# Fitting a nanobody to an Aeromicrobium polyketide cyclase

A tryptophan sits on a strand of the polyketide cyclase from Aeromicrobium, at a site that also takes in neighbouring strands, loops and a stretch of helix. The binder facing it is a nanobody, numbered sequentially rather than by an antibody scheme. All structures and binding outcomes here are computed, and none has been measured.

Target: MGQPPLESTTRISATPDEVWAAVSDVKAMPRRSPELVGMWLFGKPKVGRRGINLNRRKGFVWPTFSRVVQWKPPANDNGRGVFRFHVWPTNVDWSYEIEPADGGTRLTERRTALPNPSPSVRWTARLALGGADAHDAELCDGMDRTLAAIKSEIENVAQR

Starting nanobody: QVQLVETGGGLVQPGGSLRLSCAASGFIFNAVLIGWARQVPGKGLEWVSYIILGDIIVYQDSVKGRFTISRDNAKSTVYLQMNSLKPEDTAVYYCATPEDDEEINGFRFSWGQGTQVTVSS

Folding the sequences together gives this model.
């Protein structure tokens, strides 16, 4: 059985398409997420597209690698959207899920730890994790702050 | 198949310099990450420096200002210039790049055989 996911949800006074434009812009994520230094995809987004993240915590900087596993713009599904990517070597999925809501859009950020992490990591697990372990409370707080930053950015632009 | 060959290690006195080279073959050299890790006796493996997306350079704090990573695309080679060497820099230095591994739905690193750097009086 998998571990229960971590999630954070917010409502944004903007259309689903406007929320999608923000969350799908992966290069903007470092200004929103406290421990992310950089986030890149190696080409135009689609299922299977690979990417890299650069992380920093307590003086350590380490890369993680990603693959897009869902790319569903809300324009194609009545305002419902999903951007999901798998991250190695932590063996987790991160997702941004968009739903229409009265007066705007509901945005959910979700972290799902997959069971039985990949056996392929011979000695790279010691390297790629940077030695840092986060409590679920720290992750949820970081997720809340990420969503708050996204909401503020979108709603401030919409007031202009 | 990716092949990485490290050279340039050796014995050097504290304050000395060495230049490590990593010759790469078996893939397009524009790897999304290529760089150096070291196996420190008694401490395990740690990142030293790496280049992301061809132009983003990262150093660990303990080597900033002393080490410089660079690449020569025409020679498919990555370098690590190590100046002001200290005994704590003694390690086996490995060049590394990630590859896709569909069997695990993830990534694995390709590594060379390593090159020994020893800093001692």
């Amino acid at each position: 059985m998998g571990q229960p996911p971590l999630e954070s949800t917010t409502r944004i006074s903007a259309t689903p398409d406007e929320v999608w434009a923000a969350v799908s812009d992966v290069k903007a994520m470092p200004r929103r997420s406290p421990e992310l230094v950089g986030m890149w995809l190696f080409g135009k987004p689609k299922v299977g597209r690979r990417g890299i993240n650069l992380n920093r915590r307590k003086g350590f900087v380490w890369p993680t690698f990603s693959r897009v596993v869902q790319w569903k713009p809300p324009a194609n599904d009545n305002g419902r959207g999903v951007f999901r990517f798998h991250v190695w070597p932590t063996n987790v999925d991160w997702s941004y899920e968009i739903e229409p809501a009265d007066g705007g859009t509901r945005l959910t950020e979700r972290r799902t730890a997959l069971p039985n992490p990949s056996p392929s990591v011979r000695w790279t697990a010691r390297l790629a994790l940077g030695g840092a372990d986060a409590h679920d409370a720290e992750l949820c707080d970081g997720m809340d702050r990420t969503l708050a930053a996204i909401k503020s950015e979108i709603e401030n632009v919409a007031q202009r | 198949q990716v092949q990485l060959v490290e050279t340039g290690g050796g014995l050097v006195q504290p304050g000395g310099s060495l230049r490590l080279s990593c010759a790469a073959s078996g893939f397009i050299f524009n790897a999304v990450l290529i760089g150096w890790a070291r196996q420190v006796p008694g401490k395990g493996l740690e990142w030293v420096s790496y280049i992301i997306l061809g132009d983003i350079i990262v150093y660990q704090d303990s080597v900033k200002g002393r080490f410089t990573i660079s690449r020569d695309n025409a020679k498919s080679t990555v370098y690590l210039q190590m100046n002001s060497l200290k005994p704590e820099d003694t390690a086996v230095y490995y060049c590394a790049t990630p590859e896709d591994d569909e069997e695990i739905n993830g990534f694995r690193f390709s590594w060379g055989q390593g090159t020994q750097v020893t800093v001692s009086s």

Each round makes replacements in the baseline, the best design so far.

## Val32→Ile and Asp100→Phe

What happens when CDR1 takes Val32→Ile and CDR3 takes Asp100→Phe? Predicted binding is about the same, so neither is kept. Ile32 still meets the target's Phe42 and also reaches Phe65. Phe100 lies against the target's Arg50 and Arg67 but cannot form the aspartate's salt bridge to Arg50. The binder's Glu102 takes over that pairing, which may cushion the loss.

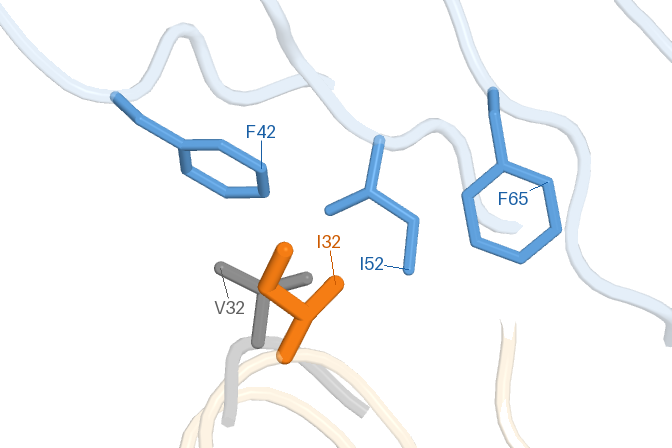
Val32→Ile near the target's Phe42, Ile52 and Phe65, with the old side chain gray, the new one orange and target residues blue. Dashes in these pictures mark polar contacts in a single prediction; the text counts only contacts that most of the models share.

## Pro98→Ser and Phe107→Leu

How does CDR3 respond to Pro98→Ser with Phe107→Leu? The variant underperforms in silico and is dropped. Both original residues rest on the target's Phe65, and Phe107 also meets Trp88, with a backbone hydrogen bond. The model cannot place the variant reliably, so weaker nonpolar packing is only a plausible explanation.

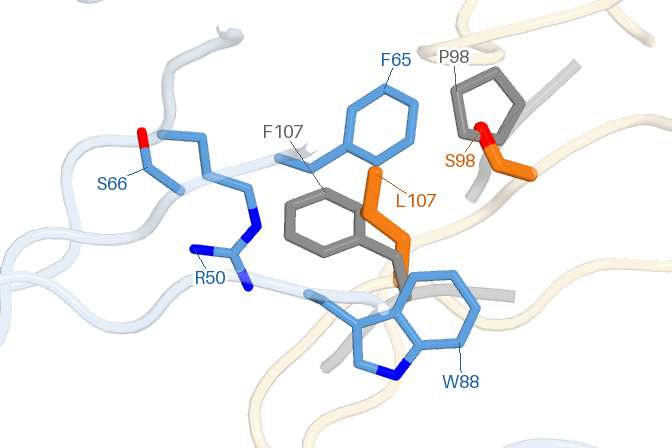
Phe107→Leu and Pro98→Ser near the target's Arg50, Phe65 and Trp88.

## Ile56→Trp

What does Ile56→Trp do in CDR2? It is predicted to impair binding, and isoleucine stays. Ile56 leans on the target's Trp40. A bulky indole may not fit there, although the variant's position is too uncertain to show a clash.

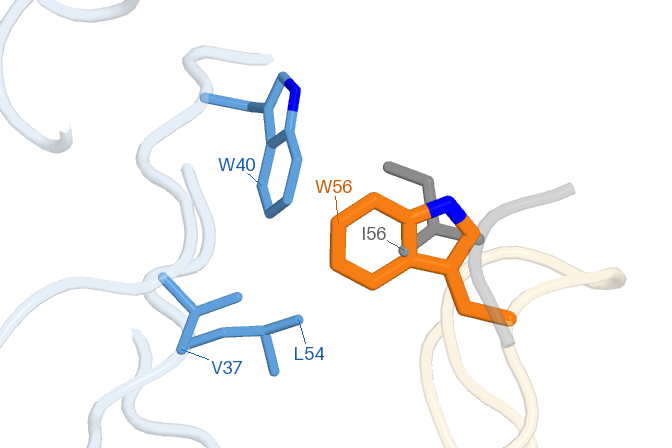
Ile56→Trp near the target's Val37, Trp40 and Leu54.

## Ile104→Thr

Does Ile104→Thr in CDR3 matter? Predicted binding hardly moves, and the baseline stands. Ile104 only grazes the target's Trp88 and threonine makes no consistent contact, suggesting a peripheral position.

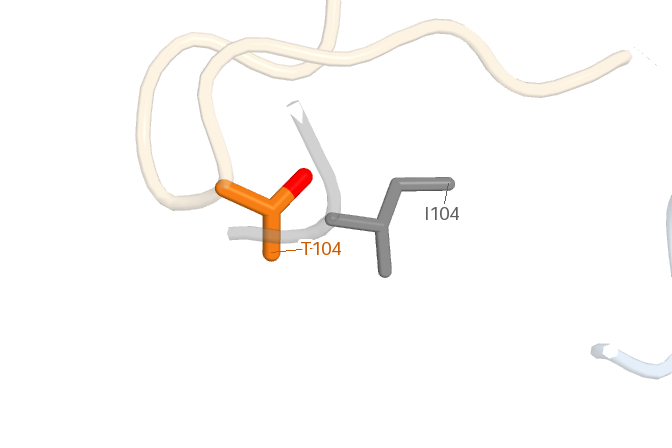
Ile104→Thr, with the old binder laid onto the new pose and no target residue close enough to draw.

## Ile52→Met and Phe109→Leu

How do Ile52→Met in CDR2 and Phe109→Leu in CDR3 fare? Together they outperform the baseline in silico and are carried forward. Like the isoleucine before it, Met52 touches the target's Trp40, Ile52 and Leu54. Leu109 leaves the target's Phe65 and Trp88, keeps Thr124 and adds Leu127, both on the helix.

Elsewhere, the binder's Leu53 gains the target's Ile52, while the binder's Gln60 loses a hydrogen bond to the backbone of the target's Val61. The nonpolar side chains may fit more comfortably, but neither replacement can be credited alone.

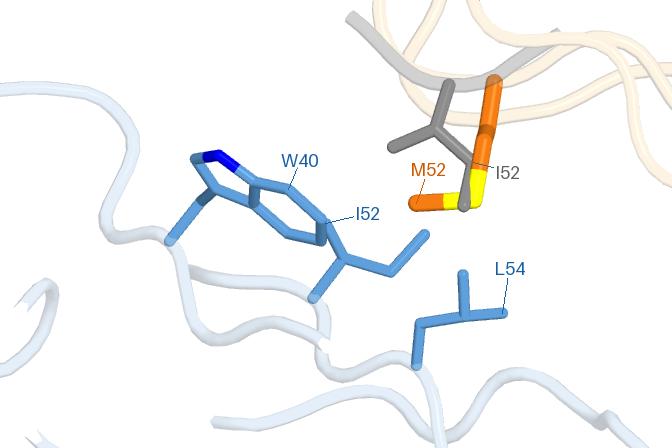
The binder's Ile52→Met among the target's Trp40, Ile52 and Leu54.

## Leu33→Met

What comes of Leu33→Met in CDR1? The variant is about as likely to bind, by the model, so leucine remains. Leu33 spans the target's Ile52, Pro63 and Phe65, whereas methionine keeps only Phe65. The binder's Tyr50 gains contact with the target's Trp62, perhaps compensating.

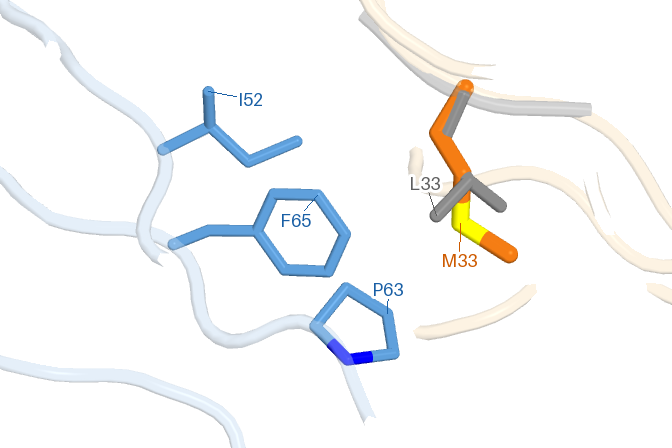
Leu33→Met near the target's Ile52, Pro63 and Phe65.

## Val58→Phe and Asp100→Glu

What about Val58→Phe in CDR2 with Asp100→Glu in CDR3? The pair is predicted to bind far worse and is discarded. Val58 nestles against the target's Leu54 and Val61, while Asp100 pairs with Arg50. The ring could crowd its neighbours, or the longer acid could misplace its charge. Without a dependable modelled complex, the cause stays open.

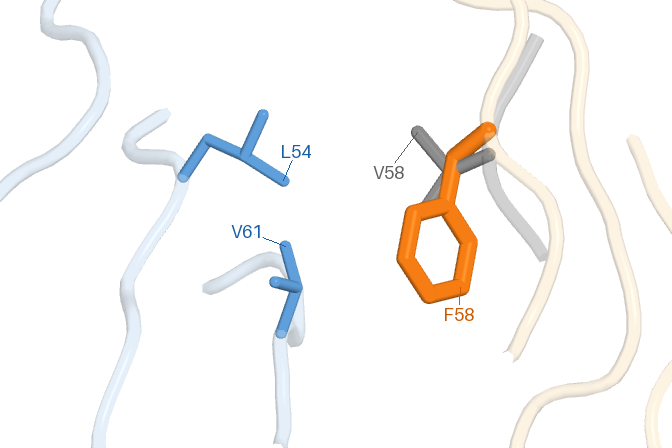
Val58→Phe beside the target's Leu54 and Val61.

## Val58→Arg

How does Val58→Arg fare by itself? It is predicted to impair binding severely, so valine stays. Again the model finds no convincing arrangement. Arginine would bring a long, charged side chain to the target's nonpolar Leu54 and Val61, near its positive Arg56. Both variants at this position enlarge valine, hinting that space is limited.

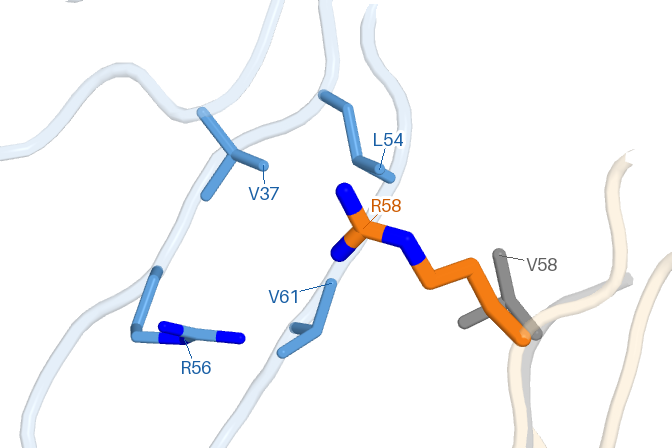
Val58→Arg laid onto the earlier design's pose, near the target's Leu54, Arg56 and Val61.

## Met52→Ile, Pro98→Val, Glu102→Asp and Asn105→Gly

What follows from Met52→Ile alongside Pro98→Val, Glu102→Asp and Asn105→Gly in CDR3? The combination is predicted to bind better and becomes the baseline. The restored isoleucine touches the target's Trp40 and Ile52 but not Leu54, and Val98 keeps proline's contact with Phe65. Asp102 forms a salt bridge to the target's Arg50, where glutamate had no stable partner. Gly105 gives up asparagine's hydrogen bond to the target's Arg67.

The binder's Trp47 also gains a hydrogen bond to the backbone of the target's Leu127, and its Asp61 pairs with the target's Arg56, though Phe107 loses its backbone bond to the target's Trp88. The added charge pairing may help, but no replacement is isolated.

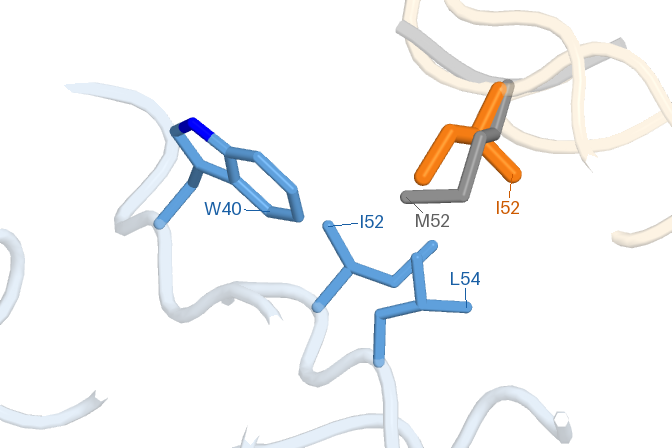
The binder's Met52→Ile near the target's Trp40, Ile52 and Leu54.

## Tyr50→Phe

What is the effect of Tyr50→Phe, which removes a hydroxyl from CDR2? It is predicted to improve binding and joins the baseline. Tyrosine lies against the target's Leu54 and Pro63 and hydrogen-bonds to the backbone of Val61. Phenylalanine loses that bond, keeps the packing and adds the target's Trp62.

Meanwhile, the binder's Gln60 regains its bond to the Val61 backbone. The likely lesson is that a plain ring suits this nonpolar patch when another residue can satisfy the polar backbone.

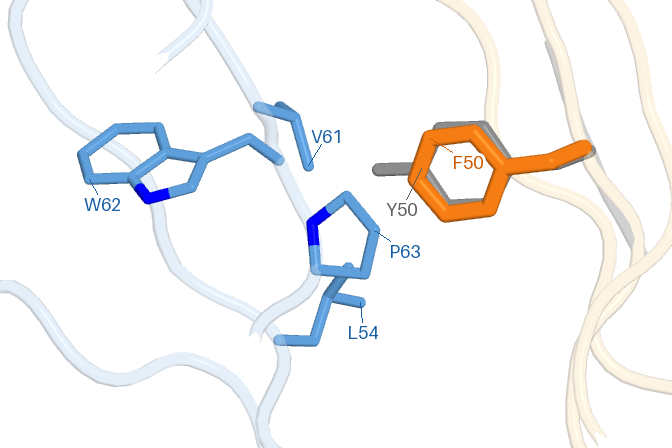
Tyr50→Phe among the target's Leu54, Val61, Trp62 and Pro63.

## Phe50→Tyr, Val98→Thr, Asp102→Glu and Gly105→Asp

Where does Phe50→Tyr lead when combined with Val98→Thr, Asp102→Glu and Gly105→Asp? The design underperforms badly in silico, and none is kept. Tyr50 recovers its bond to the target's Val61 but loses Trp62. Thr98 stays on the target's Phe65, Glu102 merely brushes Arg50, and Asp105 forms salt bridges with Arg50 and Arg67.

The binder's Ile52 and Leu53 both lose the target's Trp40, and Trp47 loses its bond to the target's Leu127. The new salt bridges apparently cannot make up for these losses.

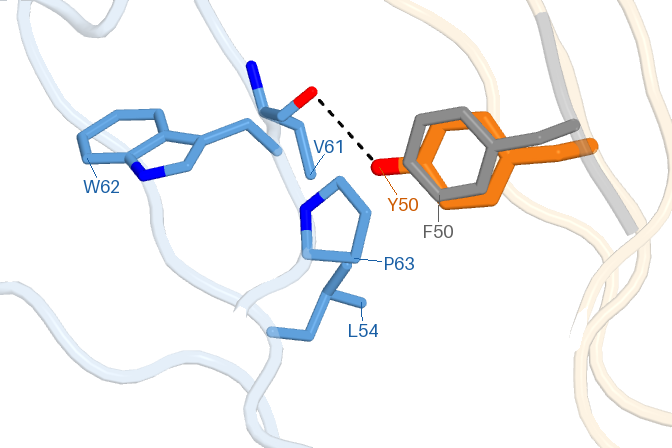
Phe50→Tyr near the target's Leu54, Val61, Trp62 and Pro63.

## Ile52→Trp

What does Ile52→Trp do to the binder? It makes binding far less likely, by the model, and isoleucine is retained. Tryptophan still touches the target's Trp40 and Ile52, but Phe50 loses the target's Trp62, Leu53 loses Trp40 and Asp100 loses Phe42. Despite new contacts from the binder's Gln60 and Val98, the large ring seems to unsettle a region that accommodates isoleucine or methionine.

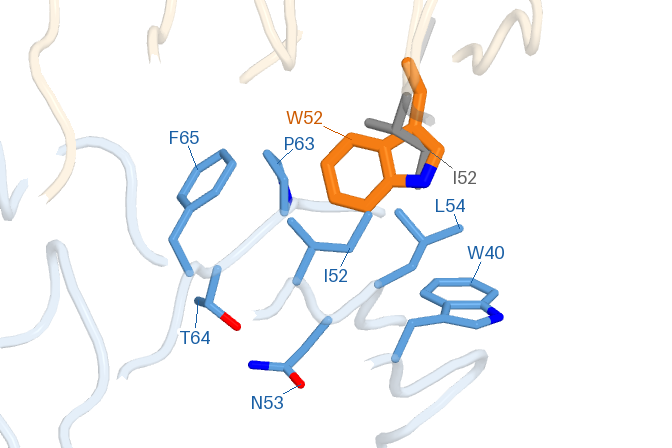
The binder's Ile52→Trp with the target's Trp40, Ile52, Leu54, Pro63 and Phe65.

## Leu53→Gln, Ile56→Ser, Asp100→Ser and Asp101→Arg

How do Leu53→Gln and Ile56→Ser in CDR2 combine with Asp100→Ser and Asp101→Arg in CDR3? The set is predicted to bind worse and is left behind. Gln53 keeps the target's Phe42 but loses Trp40 and Ile52, while Ser56 and the binder's Ile52 also leave Trp40. At the target's Arg50, Ser100 offers a hydrogen bond in place of a salt bridge, and Arg101 adds a backbone hydrogen bond. Uncovering Trp40 and removing negative charge could each contribute.

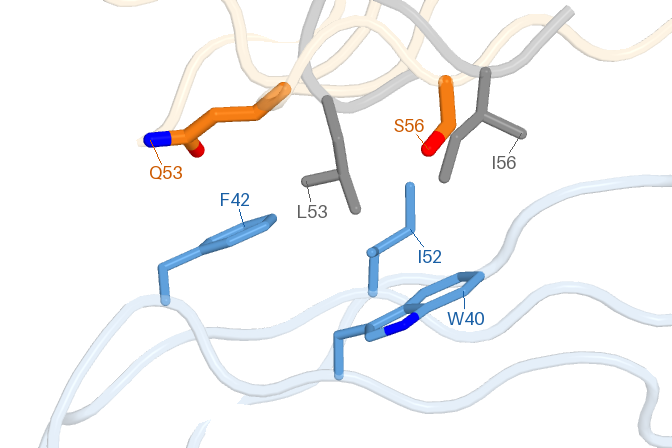
Leu53→Gln and Ile56→Ser near the target's Trp40, Phe42 and Ile52.

## Val32→Ile, Asp102→Ser, Gly105→Arg and Phe107→His

What results from Val32→Ile with Asp102→Ser, Gly105→Arg and Phe107→His? Predicted binding falls sharply, and the baseline holds. Ile32 keeps valine's contacts with the target's Phe42 and Phe65. Ser102 loses the salt bridge to the target's Arg50, while Arg105 puts positive charge near Arg50 and Arg67. His107 retains the target's Phe65 and Trp88 but loses Phe42 and Arg50. Poorer charge matching and reduced packing are both plausible causes.

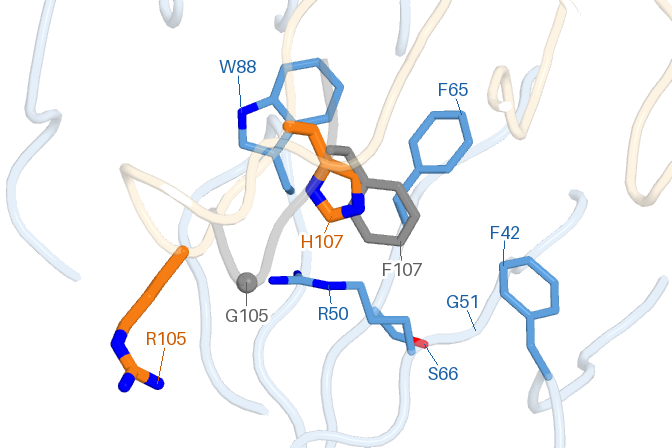
Phe107→His and Gly105→Arg near the target's Phe42, Arg50, Phe65 and Trp88.

## Asp101→Tyr

What does Asp101→Tyr change in CDR3? The variant is less likely to bind, by the model, so aspartate stays. Asp101 only skims the target's Arg50, and tyrosine finds no lasting partner. The binder's Asp100 and Phe107 both lose the target's Phe42, suggesting an indirect effect on loop shape or charge.

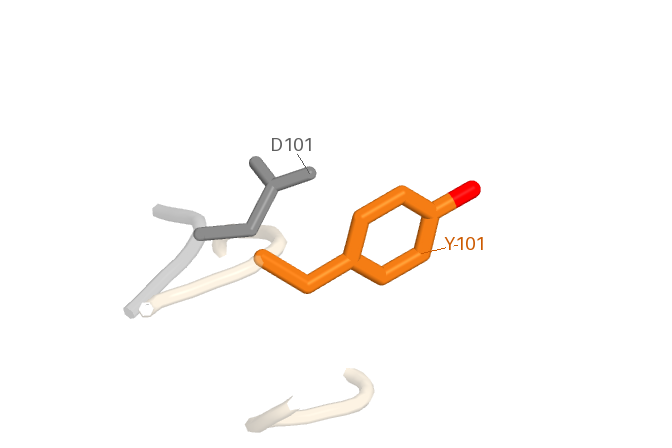
Asp101→Tyr, with no target residue close enough to draw.

## What the target wants

The best design is the baseline reached with Tyr50→Phe, which also carries Pro98→Val, Glu102→Asp, Asn105→Gly and Phe109→Leu. It is predicted to bind far better than the starting nanobody, with a confidently modelled interface.

Final nanobody: QVQLVETGGGLVQPGGSLRLSCAASGFIFNAVLIGWARQVPGKGLEWVSFIILGDIIVYQDSVKGRFTISRDNAKSTVYLQMNSLKPEDTAVYYCATVEDDDEIGGFRLSWGQGTQVTVSS

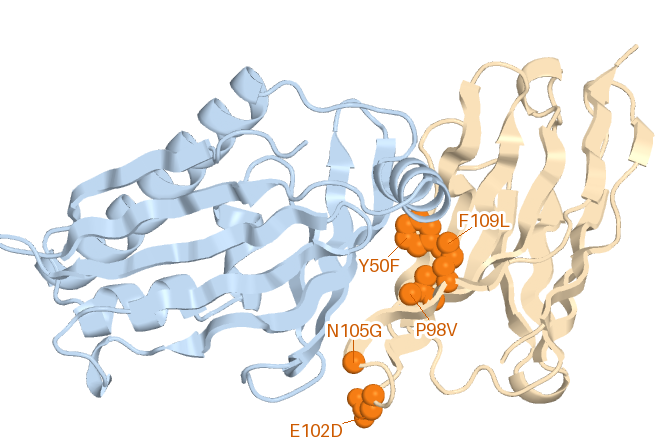
The final complex, with the target pale blue, the binder pale orange and side chains that differ from the start as orange spheres.

The predictions favor a largely nonpolar binding face. The binder's Ile52, Leu53 and Ile56 cover the target's Trp40 with aliphatic side chains. Phe50 offers a hydroxyl-free ring to the target's Leu54, Trp62 and Pro63, and compact Val58 meets Leu54 and Val61. Val32, Leu33, Val98 and Phe107 gather around the target's Phe65, while Leu45, Trp47, Leu109 and Trp111 cover its helix at Trp123, Thr124 and Leu127.

At the target's Arg50, the predictions favor nearby acids: Asp100 and Asp102 form salt bridges, and Asp101 is worth keeping despite its slight contact. On the binder, they argue against tryptophan at 52 or 56, large or positive side chains at 58, and combinations that uncover the target's Trp40 or bring positive charge toward its arginines.